Student: The target is acyl carrier protein from Paraburkholderia.
Target sequence: MIETAVQKAIALQFGLGDASVNLDAPLSEYDADSLDLVELVMTIEDELDIEIPDDEFGDITLGTKLAGLTGRKLVEIATKFKG
Starting nanobody, numbered straight along the chain: QVQLQESGGGLVQAGGSLRLSCAASGSILYRNAMGWYRQAPGKEREFVAGIFRFGVTEYADSVKGRFTISRDNAKNTVYLQMNSLKPEDTAVYYCAVLEIRGPGRGETRIRGAKYWGQGTQVTVSS

This is the structural model for those sequences.
């Protein structure tokens, strides 16, 4: 399932163990930076066997676009490309 | 399979500038992390700079503020602009497809390289 894949990817990226990830928490609560987002998106793409265009994330280069970005939003984006 | 061809190396005086290019095969450049390593004689290959999706870049501390990595996806080419060059920048510079993932958030975010170019010599004279 897409939600489970995203939760697992977030847990792996930030070392959260087996705890259930709150998809509504902003990624900034894990001290995520732009490289974390790159890695996280690629993990999701690999798990779901999809390709997400870079345009879906706008201009995230310097961290301001990470504010408010959530796992829920990643689920929404991934759902658009899961065929 | 990825093929990488570096160019732009040469001899330059300290304080000078040089621009390296790395042409990559196919259209894989935009999705792959690309970067540069360098190796001075008798030393291990060391990370210099990387460029990732979304315009994200990383630099070794020794080159921050002097080197700039960029990418032209239309030409499948990565560039390394090297300014304020010092004799200690003398090395063979390798273009690379970077490995940036491993289990968990591990130790180094850049784990090395999956593919390498043949290298281009940069020599900075005093």
């Amino acid at each position: 399932m897409i939600e489970t894949a995203v939760q697992k990817a977030i847990a792996l990226q930030f070392g959260l163990g087996d705890a259930s990830v709150n998809l509504d928490a902003p990624l900034s609560e894990y001290d995520a930076d732009s490289l974390d987002l790159v890695e996280l998106v690629m993990t999701i793409e690999d798990e779901l066997d999809i390709e997400i265009p870079d345009d879906e994330f706008g201009d995230i280069t310097l961290g301001t676009k990470l504010a408010g970005l959530t796992g829920r939003k990643l689920v929404e984006i991934a759902t658009k490309f899961k065929g | 399979q990825v093929q990488l061809q570096e160019s732009g190396g040469g001899l330059v005086q300290a304080g000078g500038s040089l621009r390296l290019s790395c042409a990559a095969s196919g259209s894989i450049l935009y999705r792959n992390a690309m970067g540069w390593y360098r190796q001075a004689p008798g030393k291990e290959r060391e990370f210099v700079a990387g460029i990732f999706r979304f315009g994200v870049t990383e630099y070794a501390d020794s080159v921050k503020g002097r080197f700039t990595i960029s990418r032209d996806n239309a030409k499948n080419t990565v560039y390394l602009q090297m300014n304020s060059l010092k004799p200690e920048d003398t090395a063979v510079y390798y273009c690379a497809v970077l490995e940036i993932r491993g289990p968990g958030r591990g130790e180094t975010r850049i784990r090395g390289a999956k593919y390498w170019g043949q290298g281009t010599q940069v020599t900075v004279s005093s």
Structures and binding effects alike are computed here, not measured. The first mutant is E58L+G104P, which puts a leucine in CDR2 and a proline in CDR3. How does it fare against the starting parent?

Tutor: It is predicted to bind more tightly, so both mutations carry forward. In the parent, the binder's E58 rests on the target's L35, while L58 has no steady contact. P104 adds light touches to Q13 and G15 beside the one G104 already had with L12. The target's surface here is rich in acids, so losing a negative charge may help, but the pair doesn't show which mutation matters.

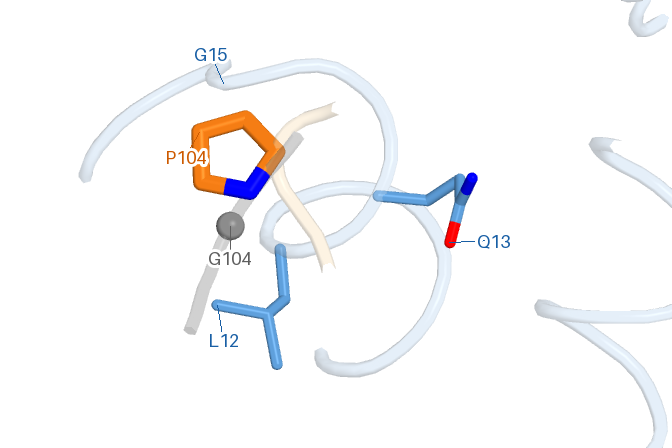
G104P, with the old side chain gray, the new one orange and the target's L12, Q13 and G15 blue. Here and below, any dashes link polar atoms that lie close in one sampled model; the text follows the consensus of the predictions, so the two can differ.

Student: Next is F54L+G55Y, both in CDR2. One swaps an aromatic ring for a smaller greasy side chain, and the other gives a bare glycine a large ring. What happens?

Tutor: This mutant is predicted to be advantageous and becomes the parent. F54 packs against the target's L37, V38, V41, D54, F57 and I60. L54 keeps four of these, losing D54 and I60 as packing partners, but its backbone now hydrogen-bonds to D54 and T61. G55 only grazes T61, whereas Y55 packs on D54, G58 and L62 and hydrogen-bonds to D55. The likeliest gain is that tyrosine offers both a ring and a polar group where glycine has neither, though the two mutations arrive together.

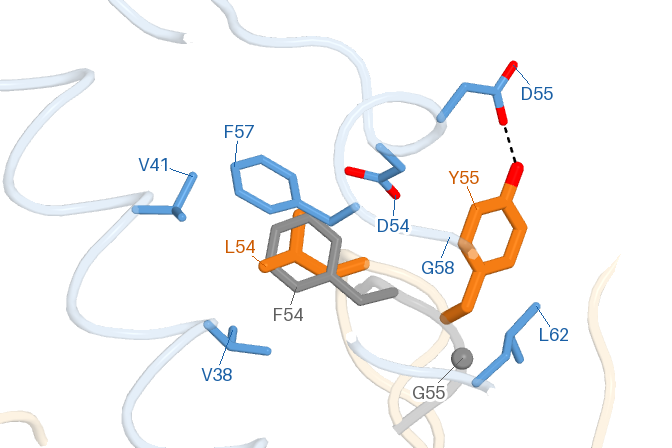
F54L and G55Y beside the target's V38, V41, D54, D55, F57, G58 and L62.

Student: What about A33P+L54F? Position 33 is in CDR1, and L54F puts the phenylalanine back beside Y55.

Tutor: It is predicted to bind more weakly, so the parent stays. Neither A33 nor P33 has a steady contact with the target. F54 regains packing on the target's D54 but loses both backbone hydrogen bonds, and the binder's Y55 loses its contacts with D54, D55 and G58. The bulkier ring may suit this spot less well than leucine, though A33P could contribute.

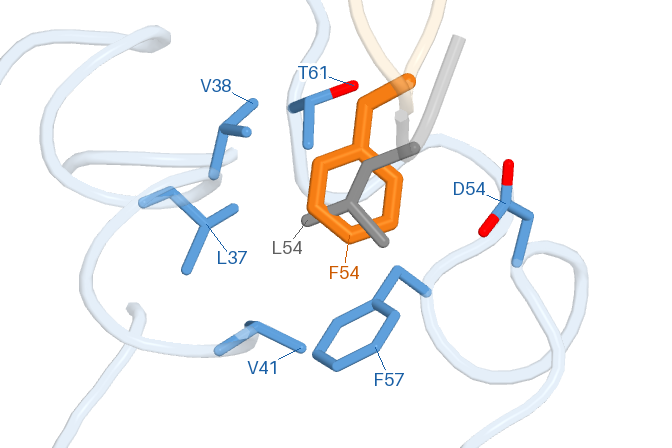
L54F beside the target's L37, V38, V41, D54, F57 and T61.

Student: Now four at once: L29I+Y30S+N32E in CDR1 and R101Y in CDR3. Better or worse than the parent?

Tutor: Better: the mutant is predicted to bind more tightly, and all four mutations are kept. The contacts don't explain why. Y30 lightly touches the target's I52 and D54, and S30 has no steady contact. Positions 29 and 32 have none before or after, and residue 101 only brushes E39 either way. Elsewhere, the binder's R31 gains packing on E51, while R105 shifts its packing from F14 to D36. No single mutation can take the credit.

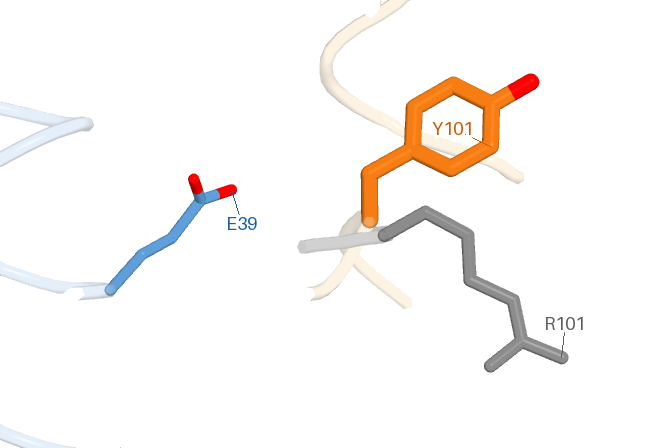
R101Y beside the target's E39.

Student: R53V+Y55Q is next, with both changes in CDR2. Arginine becomes a small greasy residue, and tyrosine becomes a polar one without a ring.

Tutor: That is predicted to be severely damaging, and the parent is unchanged. R53 forms salt bridges with the target's E45 and D54, and its side chain hydrogen-bonds to the backbone of I52. V53 only packs on V38. Y55 packs on D54, D55 and G58 and hydrogen-bonds to D55, while Q55 merely touches D54. The binder's R31 picks up a salt bridge with D54, evidently without making up the loss. An uncharged valine cannot pair with acids, which probably accounts for part of the drop, but the mutations aren't separated.

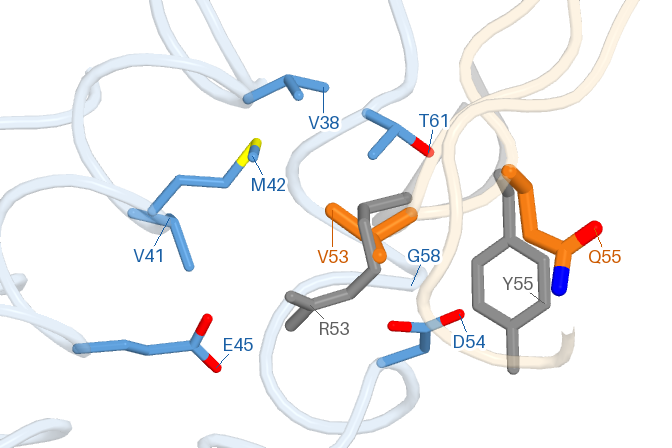
R53V and Y55Q beside the target's V38, V41, M42, E45, D54, G58 and T61.

Student: How does L54F+Y101R do? It restores an earlier residue at each position, one in CDR2 and one in CDR3.

Tutor: It is predicted to bind more weakly than the parent, which remains in place. F54 packs on the target's V38, V41, D54 and F57, but loses L37 and the backbone hydrogen bond to T61. Residue 101 touches E39 only lightly, as tyrosine or as arginine. A poorer fit for the larger ring at 54 is again a reasonable inference, with Y101R as a possible contributor.

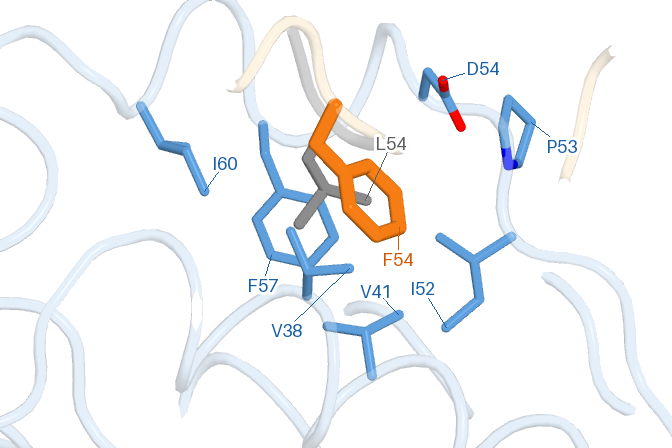
L54F beside the target's V38, V41, I52, P53, D54, F57 and I60.

Student: Y55L comes alone, so CDR2 loses a polar ring and gains a greasy side chain. What is its effect?

Tutor: The mutation is predicted to be damaging, and it is not kept. Y55 packs on the target's D54, D55 and G58 and hydrogen-bonds to D55; L55 has no steady contact. Leucine cannot form that side-chain hydrogen bond, which likely matters beside two aspartates. The binder's L54 also trades packing on V41 for packing on D54.

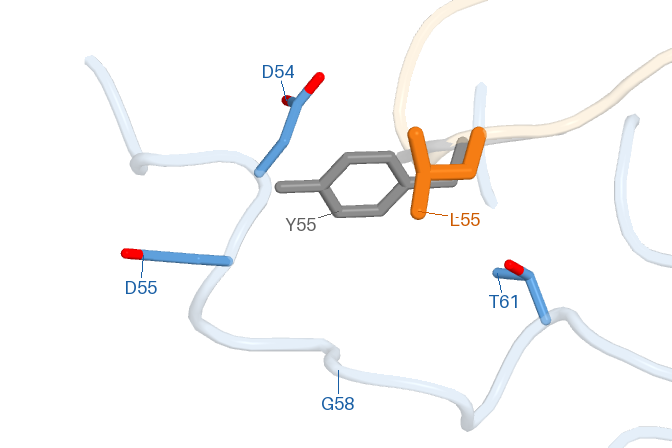
Y55L beside the target's D54, D55, G58 and T61.

Student: And R31Y+P103L, which changes CDR1 and CDR3 together?

Tutor: The prediction is weaker binding, so we keep the parent. R31 has a salt bridge with the target's E45 and packs on E51, but Y31 has no steady contact. P103 packs on L12 and Q13, and L103 loses both. The backbone hydrogen bond between the binder's R105 and Q13 disappears too. Losing a positive charge that faces acids is a plausible cause, but P103L may matter as much.

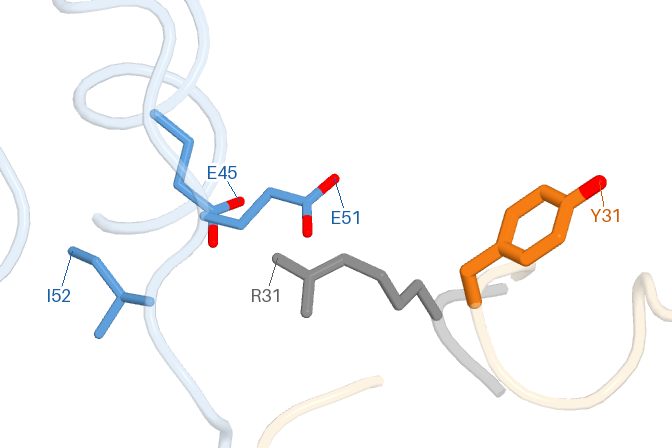
R31Y beside the target's E45, E51 and I52.

Student: Then A33P+E99D, a proline in CDR1 and a shorter acid in CDR3?

Tutor: This pair is predicted to be tolerated: binding is about the same, and the parent stays. Neither position has a steady target contact before or after, which fits the lack of effect. It also makes A33P a less likely culprit in the earlier A33P+L54F mutant, although the parent has changed since then.

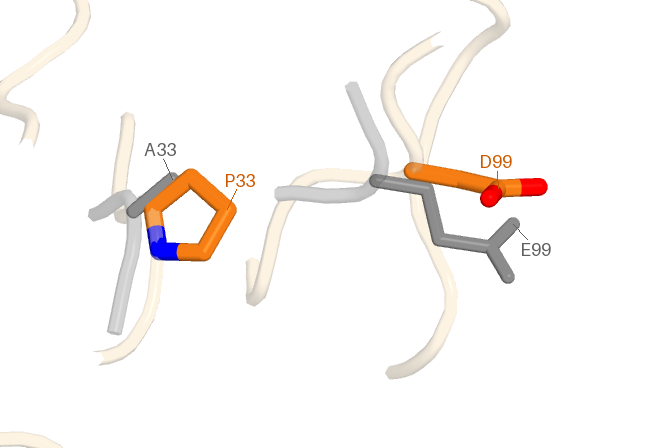
A33P and E99D, with no target residue close enough to be drawn.

Student: R53E+R109H changes two arginines, one in CDR2 and one in CDR3. What follows?

Tutor: Binding is predicted to be far weaker, and neither mutation is adopted. E53 replaces salt bridges to the target's E45 and D54 with a like charge close to both. R109 has salt bridges with D33, D36 and E39; H109 keeps hydrogen bonds to D33 and E39 and packs on D33, L35 and D36. Repulsion at 53 is a likely cause, but the share due to R109H is unknown.

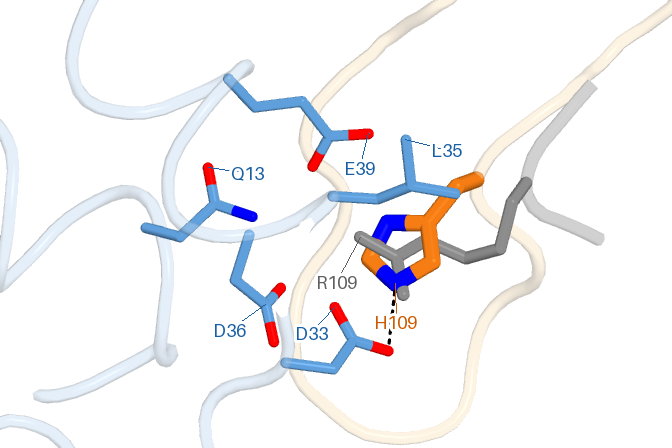
R109H beside the target's Q13, D33, L35, D36 and E39.

Student: I100L is a single mutation in CDR3, between two greasy residues of the same size. Does it change anything?

Tutor: Yes, it is predicted to be advantageous, and L100 joins the parent. The contacts don't explain the gain: I100 lightly touches the target's E39 and M42, and L100 touches only E39.

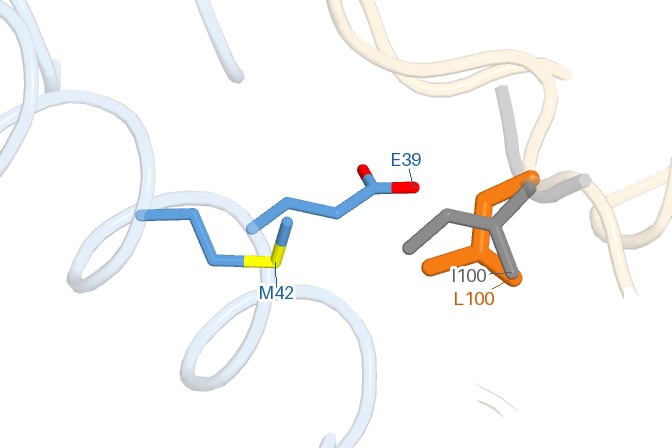
I100L beside the target's E39 and M42.

Student: P104G tests the CDR3 proline on its own. How does glycine compare?

Tutor: Glycine is predicted to bind more weakly, so P104 stays. Its own contacts hardly change, with light touches to the target's L12 and Q13 kept and G15 lost. The neighbouring R105, however, loses its backbone hydrogen bond with Q13 and its side chain's bond to the backbone of D31. Glycine is more flexible than proline, so the loop may hold R105 less well.

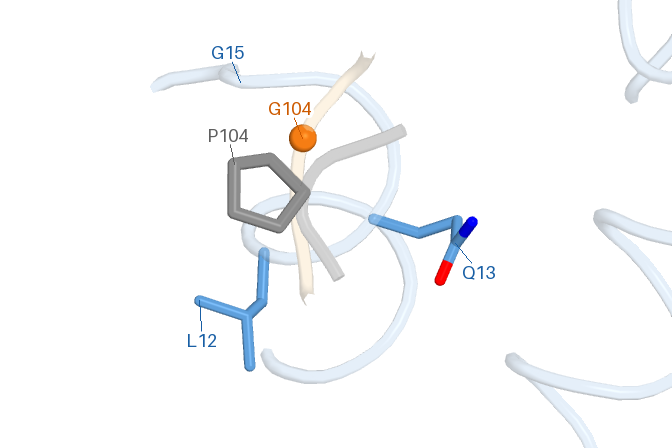
P104G beside the target's L12, Q13 and G15.

Student: What does L54F+Y55G do, returning both CDR2 positions to their starting residues?

Tutor: It is predicted to bind more weakly, and the parent holds. F54 still packs on the target's L37, V38, V41 and F57, and gains D54, but loses T61 and both backbone hydrogen bonds. G55 has no steady contact, so the packing on D54, D55 and G58 and the bond to D55 are gone. Glycine has no side chain to replace them, a probable part of the loss.

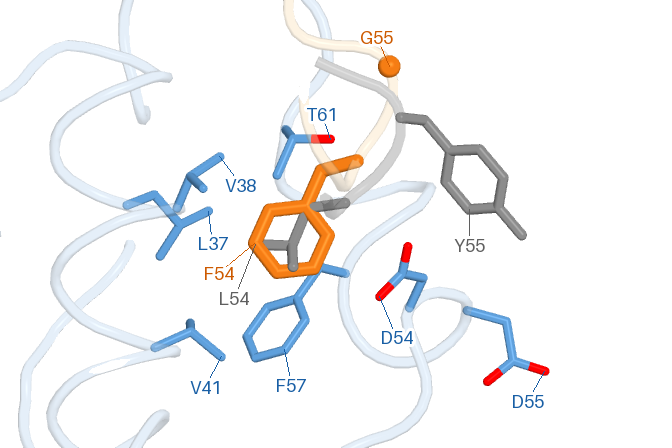
L54F and Y55G beside the target's L37, V38, V41, D54, D55, F57 and T61.

Student: R53V+V56L keeps both CDR2 side chains greasy. Does that work?

Tutor: No, it is predicted to be severely damaging, and the parent remains. V53 again packs on the target's V38 in place of R53's salt bridges to E45 and D54. L56 packs on S34, L35 and V38, gaining L35 but losing T61. The binder's R31 gains a salt bridge with D54, while L54 loses its backbone bond to T61. The missing charge at 53 is the likelier problem, though V56L isn't tested alone.

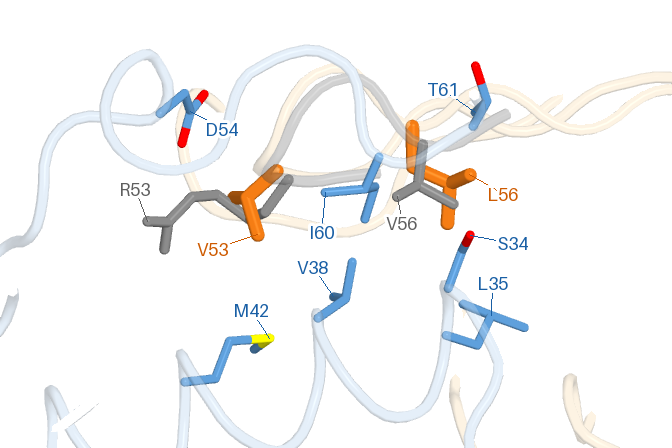
R53V and V56L beside the target's S34, L35, V38, M42, D54, I60 and T61.

Student: Y55H, also in CDR2, swaps one polar ring for a smaller one. What is predicted?

Tutor: It is predicted to be tolerated, with binding about equal to the parent's, so Y55 is retained. H55 still packs on the target's D54 and hydrogen-bonds to D55, but loses packing on D55 and G58. The backbone of the binder's G102 gains a hydrogen bond to E39. Histidine shares tyrosine's ring and polarity, which may be why it can stand in.

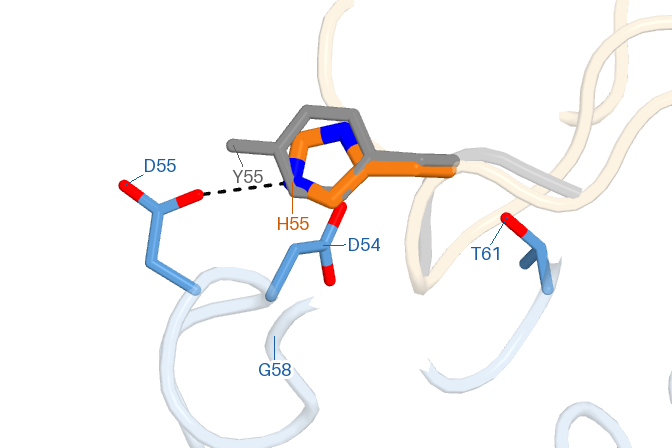
Y55H beside the target's D54, D55, G58 and T61.

Student: How about R31V+P103H, in CDR1 and CDR3?

Tutor: This mutant is predicted to bind more weakly and is set aside. V31 has none of R31's contacts with the target's E45 and E51. H103 only touches L12, Q13 and T43, where P103 packs on the first two. The binder's V56 loses T61, and R109 loses its salt bridge with E39. Valine's lack of charge probably hurts at 31, but P103H is tangled up with it.

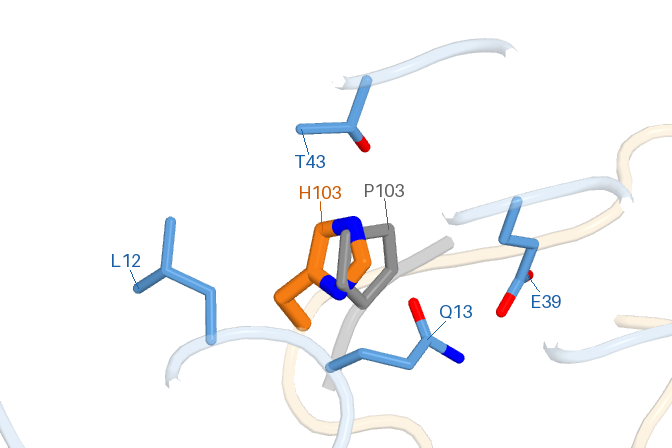
P103H beside the target's L12, Q13, E39 and T43.

Student: P103L+P104M replaces both CDR3 prolines with larger, greasy side chains. Where does that leave binding?

Tutor: Weaker than the parent's, by prediction, so both prolines stay. L103 loses P103's packing on the target's L12 and Q13. M104 touches E39 instead of L12, Q13 and G15, and R105's backbone bond with Q13 is lost. A more flexible loop could explain this, but the two changes can't be told apart.

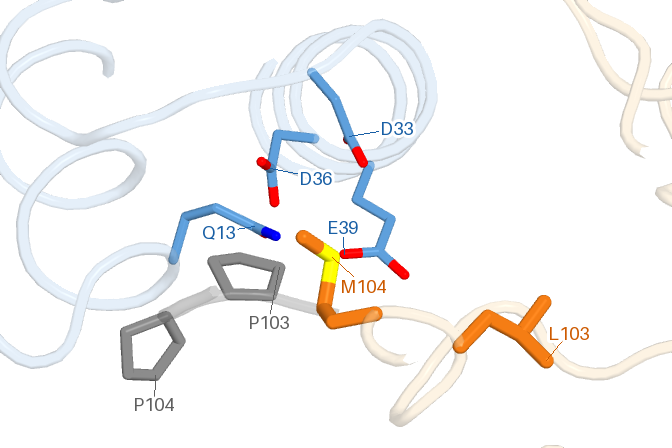
P103L and P104M beside the target's Q13, D33, D36 and E39, with the old binder laid onto the new pose.

Student: L54W tests the largest aromatic side chain in CDR2, alone. What happens?

Tutor: It is predicted to be severely damaging, and L54 is kept. W54 still packs on the target's L37, V38, V41 and F57, adds D54, and its side chain hydrogen-bonds to D54's backbone. But it loses T61 and L54's own backbone bonds. Around it, the binder's R53 loses packing on D54, and Y55 loses both D54 and its bond to D55. Tryptophan is probably too big to fit without disturbing these neighbours.

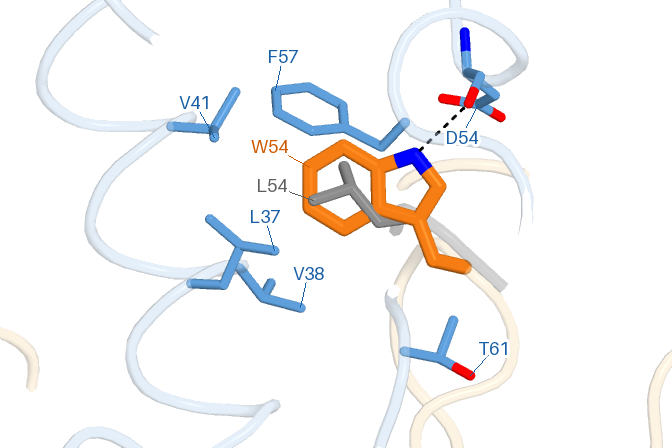
L54W beside the target's L37, V38, V41, D54, F57 and T61.

Student: And P103V+P104A, with smaller side chains in place of the CDR3 prolines?

Tutor: It is predicted to bind more weakly, and the parent stands. Neither V103 nor A104 has a steady contact with the target. The binder's R105 loses its backbone bond with Q13 and its packing on D36, and V56 loses T61. As before, losing proline's stiffness is a plausible reason, without showing which proline matters more.

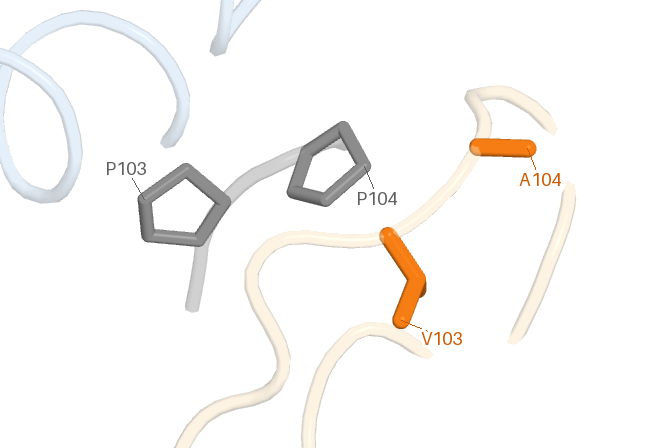
P103V and P104A, with the old binder laid onto the new pose and no target residue close enough to be drawn.

Student: Which design is best overall, then?

Tutor: The parent that includes I100L. It carries L29I+Y30S+N32E+F54L+G55Y+E58L+I100L+R101Y+G104P and is predicted to bind much more tightly than the start.
Final nanobody: QVQLQESGGGLVQAGGSLRLSCAASGSIISREAMGWYRQAPGKEREFVAGIFRLYVTLYADSVKGRFTISRDNAKNTVYLQMNSLKPEDTAVYYCAVLELYGPPRGETRIRGAKYWGQGTQVTVSS

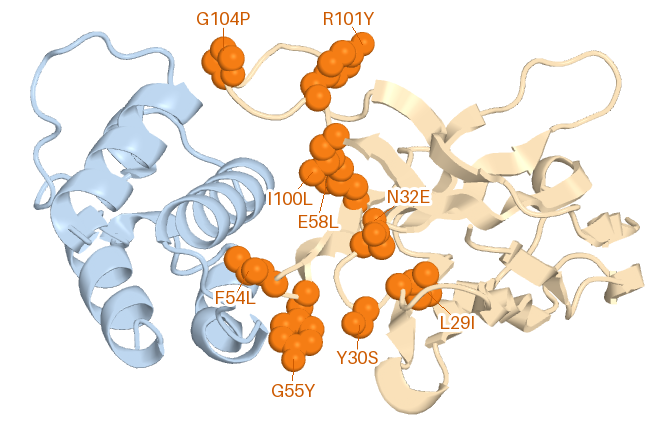
The whole final complex, target pale blue and binder pale orange, with the side chains that differ from the start as orange spheres.

Student: So what does this target want from a binder?

Tutor: The predictions favor positive charge facing its acids. R53 sits between E45 and D54, and every mutant lacking it falls far, though always with a second mutation. R31 by E45 and E51, and R109 by D33, D36 and E39, look valuable too, but neither is tested alone. R105, bridging D36, is never mutated.

At 54, the predictions favor leucine against L37, V38, V41 and F57. Tryptophan alone is severely damaging, and phenylalanine accompanies weaker binding each time it returns. At 55, they favor a polar ring near D54 and D55: tyrosine or histidine serves, while leucine alone is damaging.

In CDR3, proline is favored over glycine at 104. Keeping P103 against L12 and Q13 looks prudent, though its replacements always come with other changes. L100 is favored over isoleucine for reasons the contacts don't reveal. Above all, the predictions advise against putting a negative or greasy side chain where an arginine meets the target's acids, or a bulkier ring where L54 fits.